# Fitting a nanobody to an E2 ubiquitin-conjugating enzyme

How does a binder grip a surface where acidic loops lie beside a helix bearing a large tryptophan? Charged groups need partners to replace the water they lose, while an aromatic ring needs close packing. This is the problem posed by our target, an E2 ubiquitin-conjugating enzyme.

Target sequence: LQSPARFHSWLQEDPPAGVSGAPSENNIMVWNAVIFGPEGTPFEDGTFKLIVEFTEEYPNKPPTVRFVSKMFHPNVYADGSICLDILQNRWSPTYDVSSILTSIQSLLDEPNPNSPANSQAAQLYQENKREYEKRVSAIVEQSWRDS

Starting nanobody: QVQLVESGGGLVQAGGSLRLSCAASGRGLDVFRMGWYRQAPGKQRELVAAISSSGRIAYGDFVKGRFTISRGNAKNTVYLQMNSLSVEDTAVYYCAALLLTRGGSRVVISDNLLYWGQGTQVTVSS

Co-folded model of the target and the binder:
């Protein structure tokens, strides 16, 4: 089956709370997605845009996923790409867009300190939570400006 | 469905003040992030102020303490108090509401959860 059929099944189901996604108007292999920052975390109220790009090798290989919104997080690189094992060596063909987005949303609340993509964010997360939260609050507010 | 109606715009001299109001009908505002945006001719729409359902507030960088967003206690109304206005503040001001809660049905992109008012003109004369 072609990748579009798998994408349509997710669109017809009840999506997880706090995430949303849909194919772009001109390319069903490129999706625009949104993750809302989890309530009770420094990312609360954030509206973070992502791009998910599928290839013909999906689902045997993961899609590429990156933040378009500016981000400050230990496991997110400056270009928006994400250091997350299910997008790399722990990928499974059983994962769909919903599970990918919810895993990324969970990562916002539970950074992995052992493989930092942003060393400054990782250091602040471990050693100066107040400054970490201040920096995160600024990118939450920035996410509101990306209309 | 939510409908947003702005009021309070008009002509004001530089240094003056205006208070914009945004009244909502249809659904209560307590589950929305509410915001004010503005657009001057030939420019992109930009955030002026936003207030989340949890009470977090953000302002555009150009505001520099001159404007205050607030939410009416029981009235489905959001306000923007604008002080120390300058010619650069001339624009159409729009109220917007973003629904942050998930629905029980299929959700498309967050843009489908964003409601806009028709806009109110603010003109600041020198």

Every structure here is a prediction, and every statement about binding is inferred from those predictions rather than measured. Residues are numbered sequentially along each chain, not by an antibody scheme. Mutations are always in the binder, and each design is compared with the baseline, the best one so far.

## 1. R56I and A58G

In CDR2, the binder's Arg56 forms a salt bridge with target Asp45, hydrogen-bonds to Ser137 and the Glu44 backbone, and lies against Val140 and Trp144. Binder Ala58 touches target Glu141 and Trp144. What happens when R56I and A58G shorten both?

Predicted affinity is lower, and no reliable binding arrangement emerges. Losing arginine's polar network is a plausible cause, though the glycine may contribute.

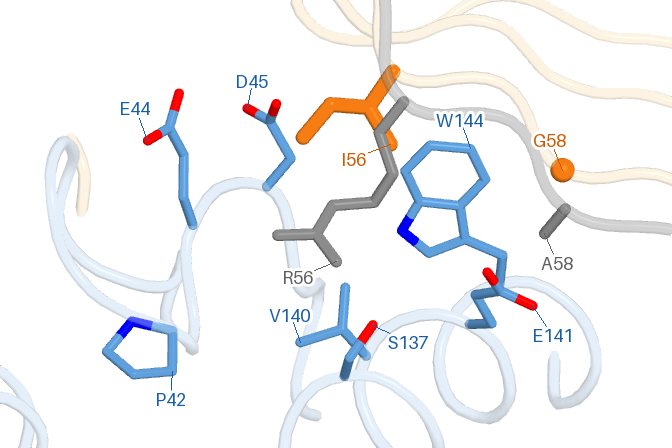
R56I and A58G near target Asp45, Glu141 and Trp144, with old side chains gray, new ones orange and target residues blue. Throughout, dashed lines are the polar contacts of just the one model drawn; the text follows the consensus of the predictions, so the two can differ.

## 2. R56H and V108N

Can histidine take over those same contacts? R56H comes with V108N, in CDR3, where the valine's backbone hydrogen-bonds to target Ser20.

The pair is predicted to be severely damaging, and the binder cannot be placed with confidence. Histidine, shorter and mostly uncharged, probably cannot span arginine's partners, but its effect is not separated from that of V108N.

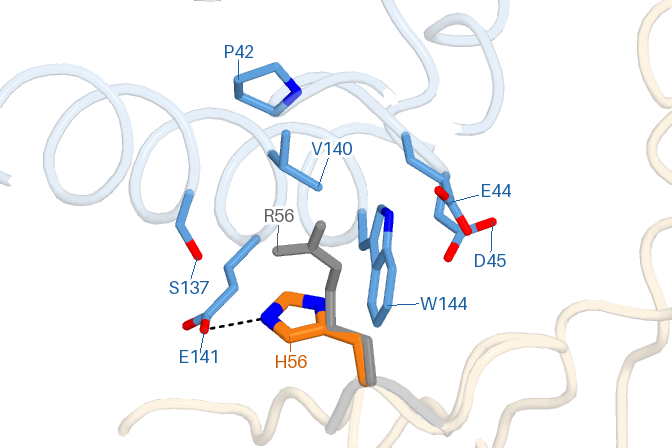
R56H among target Glu44, Asp45, Ser137 and Trp144.

## 3. A50Y and S105Y

Binder Ala50 rests against target Trp144, while Ser105, in CDR3, only grazes target Pro15. What do the aromatic rings of A50Y and S105Y do?

They are predicted to be damaging together, and leave the binding geometry uncertain. Tyrosine may crowd the tryptophan where a methyl group fits, although either mutation could be responsible.

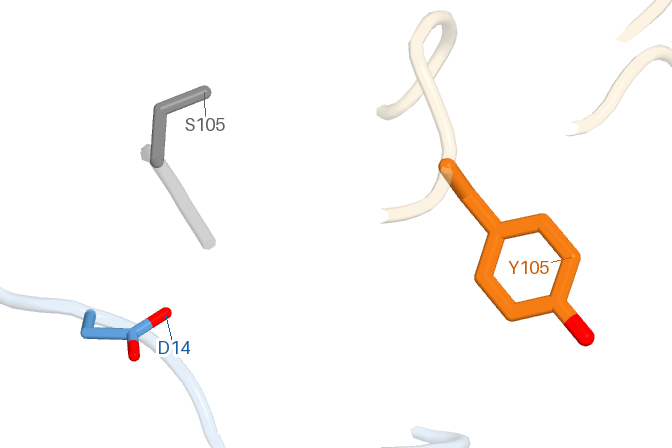
S105Y near target Asp14, with the variant laid onto the earlier design's pose.

## 4. N112L

Asn112, in CDR3, has no lasting contact with the target. Does N112L, which exchanges an amide for a hydrocarbon, matter?

It does: predicted affinity is higher, and this design becomes the baseline. Leucine finds no steady partner either, but binder Arg106 now leans on target Pro15. The effect may be indirect, through the shape of the loop.

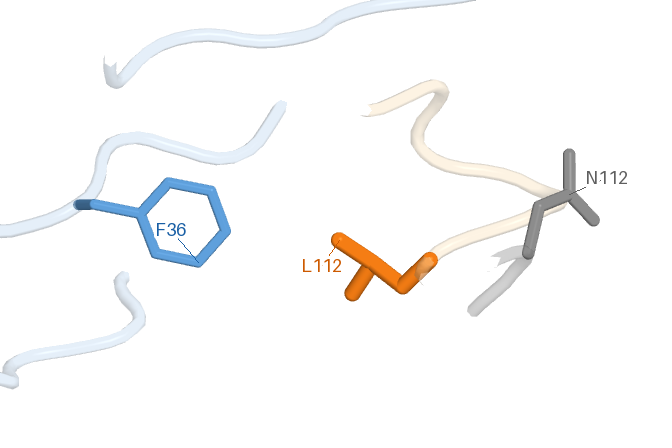
N112L with target Phe36.

## 5. S54R and T101V

Ser54, in CDR2, hydrogen-bonds to target Asp45, while Thr101, in CDR3, has no regular partner. How does the binder fare with S54R, a positive charge beside the acidic loop, plus T101V?

Predicted affinity is lower. Without a trustworthy model of the complex we cannot read new contacts, but the loss of serine's hydroxyl is a reasonable suspect.

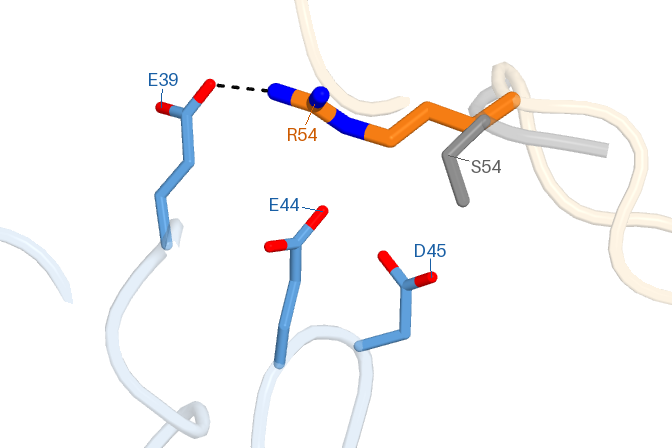
S54R beside target Glu39, Glu44 and Asp45.

## 6. S105T and R106G

In the baseline's CDR3, Arg106 pairs with target Asp14 and touches Pro15, while binder Ser105 holds nothing steadily. What follows from S105T and R106G?

The pair is predicted to be tolerated, and the baseline stays. Gly106 merely brushes target Leu11, binder Ile109 leaves target Val34, and binder Arg33 gains a hydrogen bond to the target's Asp45 backbone. The Arg106 salt bridge seems dispensable, or its loss is offset.

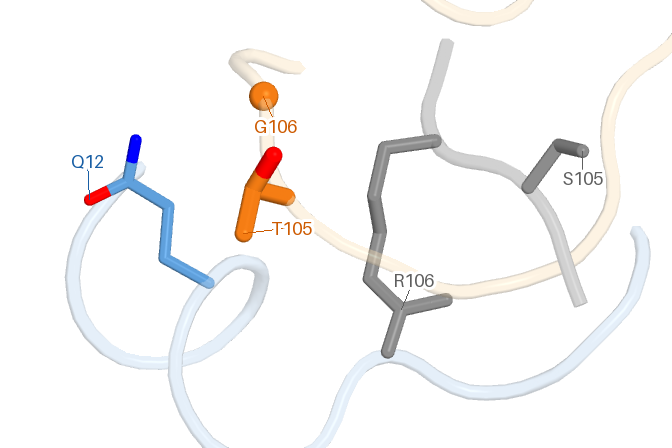
R106G and S105T near target Gln12, with the old binder laid onto the new pose.

## 7. S54R

What does S54R do alone, replacing the hydroxyl that bonds to target Asp45?

It is predicted to be damaging. Arg54 does form salt bridges with target Glu39 and Glu44, but Asp45 also loses its hydrogen bond from binder Ser52 and its salt bridge with binder Arg56. The new ion pairs apparently fail to repay the disruption of a closely fitted network.

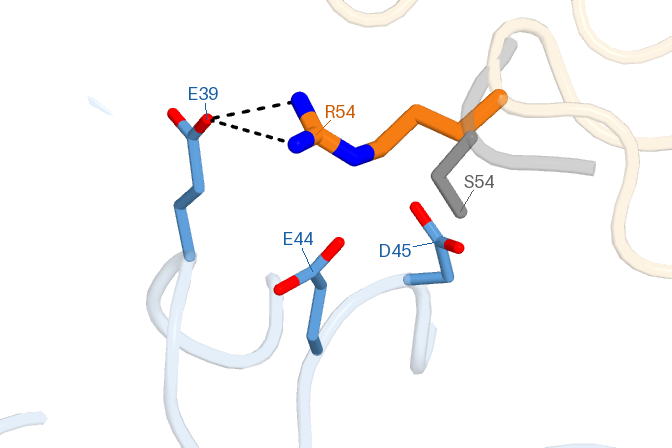
S54R with target Glu39, Glu44 and Asp45.

## 8. S52F and S54W

Binder Ser52 and Ser54 both hydrogen-bond to target Asp45, and Ser52 also touches target Trp144. Can S52F and S54W substitute aromatic packing for those bonds?

Predicted affinity is far lower, and no convincing pose is found. The rings probably crowd the site while depriving the carboxylate of its hydroxyl partners.

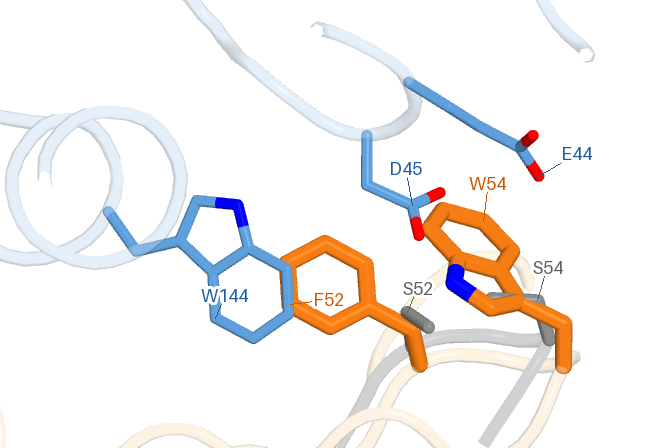
S52F and S54W near target Glu44, Asp45 and Trp144, with the variant laid onto the earlier design's pose.

## 9. A58V

Binder Ala58 sits against Glu141 and Trp144 on the target helix. Is there room for A58V?

The mutation is predicted to be tolerated, without displacing the baseline. Valine touches the same residues, while CDR3 loses contacts with target Asp14, Ser20 and Phe36. A little extra bulk seems to fit but brings no net gain.

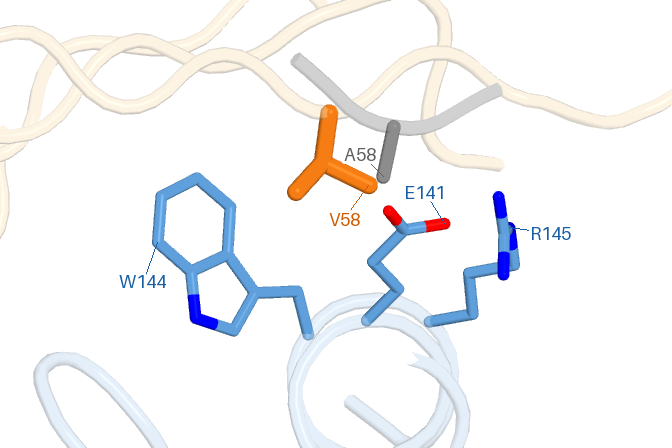
A58V against target Glu141, Trp144 and Arg145.

## 10. F32R and T101V

Neither Phe32, in CDR1, nor Thr101, in CDR3, engages the target consistently. What should we expect from F32R with T101V?

The combination is predicted to be advantageous, and both mutations join the baseline. Arg32 forms a salt bridge with target Glu39, while Val101 remains unengaged. The binder shifts: framework Tyr37 gains hydrogen bonds to target Ser147 and the Trp144 backbone, as binder Leu47 and Arg106 release target Trp144 and Asp14, respectively. The new charge pair is an attractive explanation, but F32R is not tested alone.

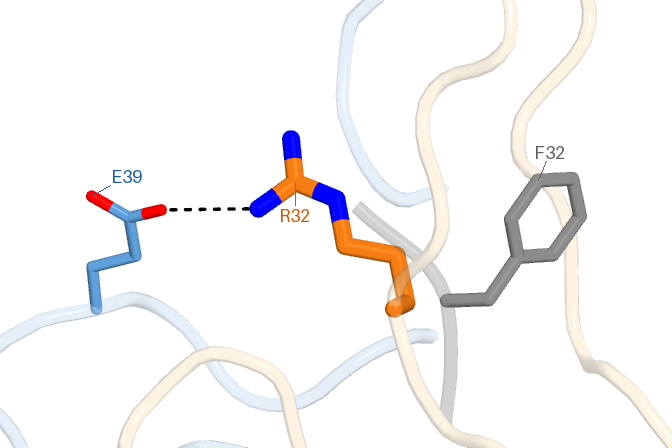
F32R beside target Glu39, with the old binder laid onto the new pose.

## 11. S105K

Binder Ser105 now shares a backbone-to-backbone hydrogen bond with target Gln12. Does the long, charged side chain of S105K change things?

Predicted affinity is about the same, so serine stays. Lysine finds no stable partner, the pose moves, and binder Tyr37 loses its bond to target Ser147. Neither lost bond appears essential.

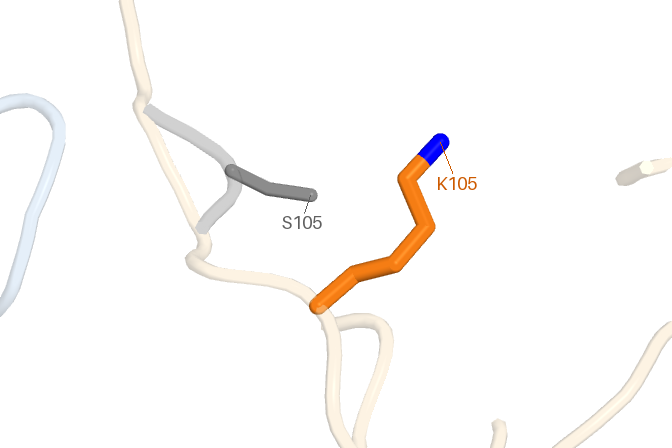
S105K, with the old binder laid onto the new pose and no target residue close enough to draw.

## 12. S105F and V107I

Near that bond between binder Ser105 and target Gln12, binder Val107 touches target Ser20 and hydrogen-bonds to it through its own backbone. What if S105F and V107I make this stretch more hydrophobic?

Predicted affinity is higher, and both are carried forward. Ile107 settles against Ala22 on a target strand, while Phe105 has no persistent contact. Better nonpolar packing may explain the gain, though the credit cannot be divided.

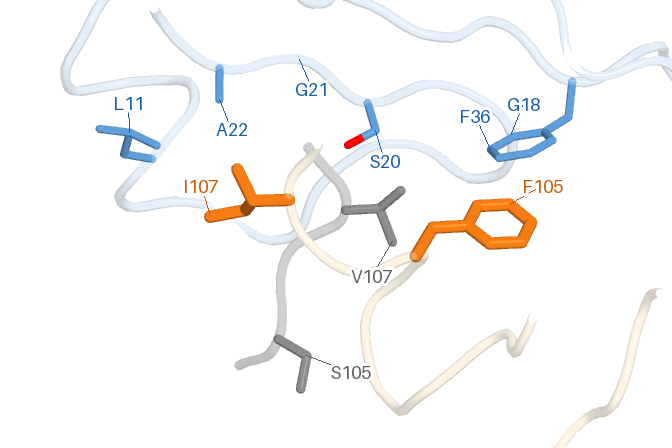
S105F and V107I near target Ser20, Ala22 and Phe36, with the old binder laid onto the new pose.

## 13. S54R and R106Y

Binder Ser54 still bonds to target Asp45, and binder Arg106 now just skims target Ser20. How does S54R fare alongside R106Y?

This design is predicted to be damaging. Yet in its shifted pose Arg54 pairs with target Glu39 and Glu44, Tyr106 lies against target Leu11, Ala22 and Pro23, and CDR3 gains further packing. Giving up serine's bond to Asp45 may outweigh them all.

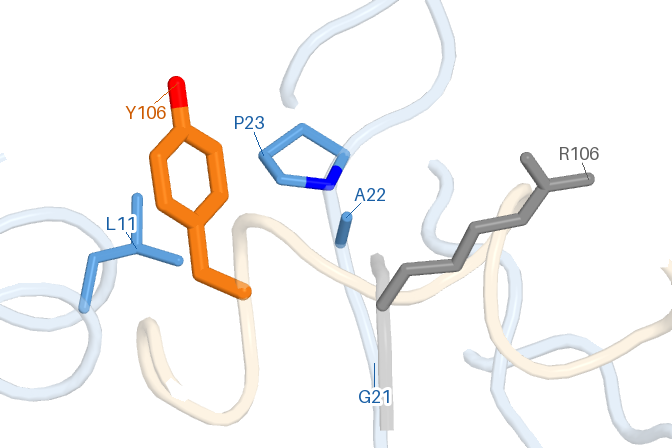
R106Y near target Leu11, Ala22 and Pro23, with the old binder laid onto the new pose.

## 14. S54R and F105S

Suppose S54R removes that same bond while F105S returns the unengaged Phe105 to serine. Which way does the prediction go?

Predicted affinity is lower. The pose shifts, Arg54 again reaches target Glu39 and Glu44, and Ser105 lightly touches target Pro15. This fits the cost of S54R alone, although the reversion may add to it.

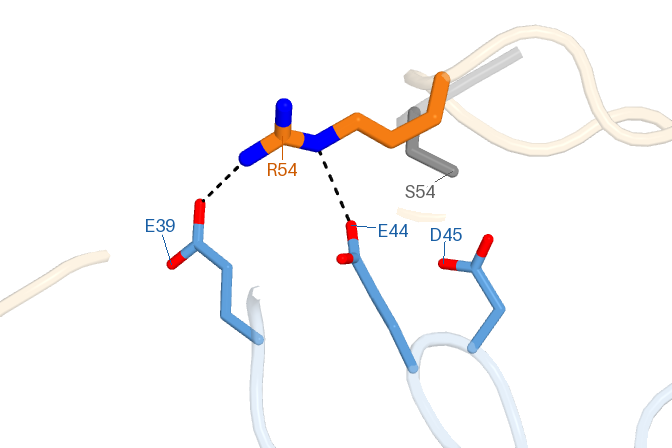
S54R near target Glu39, Glu44 and Asp45.

## 15. L99F and R106Y

In CDR3, Leu99 makes no sustained contact and Arg106 hardly reaches target Ser20. What do L99F and R106Y bring?

Predicted affinity is essentially unchanged, and neither is kept. Phe99 stays unengaged and Tyr106 only grazes Ser20, so the rings seem to add no useful surface.

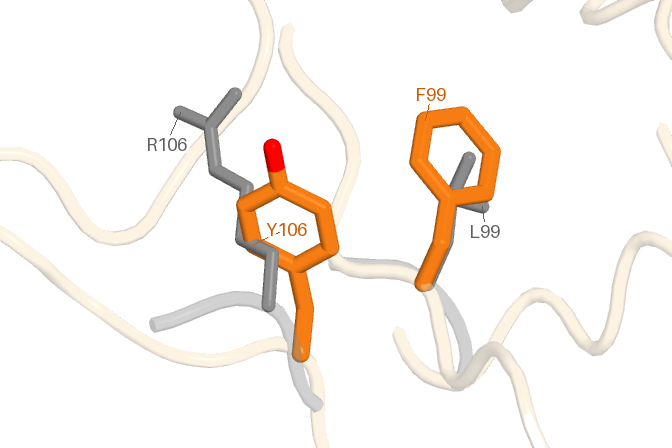
R106Y and L99F, with no target residue close enough to draw.

## What the target asks of a binder

The best design is the twelfth, carrying F32R, T101V, S105F, V107I and N112L. Its predicted affinity is far higher than the starting nanobody's, and its interface is modelled with moderate confidence.

Final sequence: QVQLVESGGGLVQAGGSLRLSCAASGRGLDVRRMGWYRQAPGKQRELVAAISSSGRIAYGDFVKGRFTISRGNAKNTVYLQMNSLSVEDTAVYYCAALLLVRGGFRIVISDLLLYWGQGTQVTVSS

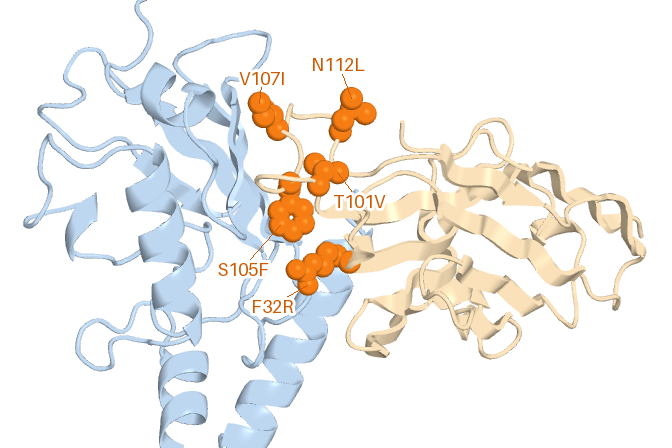
The final complex, with the target pale blue, the binder pale orange and the side chains that differ from the start as orange spheres.

The predictions favor an intact CDR2 core: small hydroxyl side chains at binder positions 52 and 54, and arginine at 56, all converging on target Asp45. Target Trp144 is enclosed by binder Arg33, Ala50, Ser52, Arg56 and Ala58, with valine tolerated at 58.

Around that core, the favored designs have a positive charge at binder position 32, facing target Glu39, and aliphatic side chains at 107 and 108, against the target's strands, though the evidence comes from paired mutations. Leucine is favored at binder position 112 without steady contact, while 105 and 106 accept varied side chains.

The predictions argue against shortening binder Arg56, putting bulky rings at 50, 52 or 54, or trading Ser54 for arginine, even when that trade creates new salt bridges.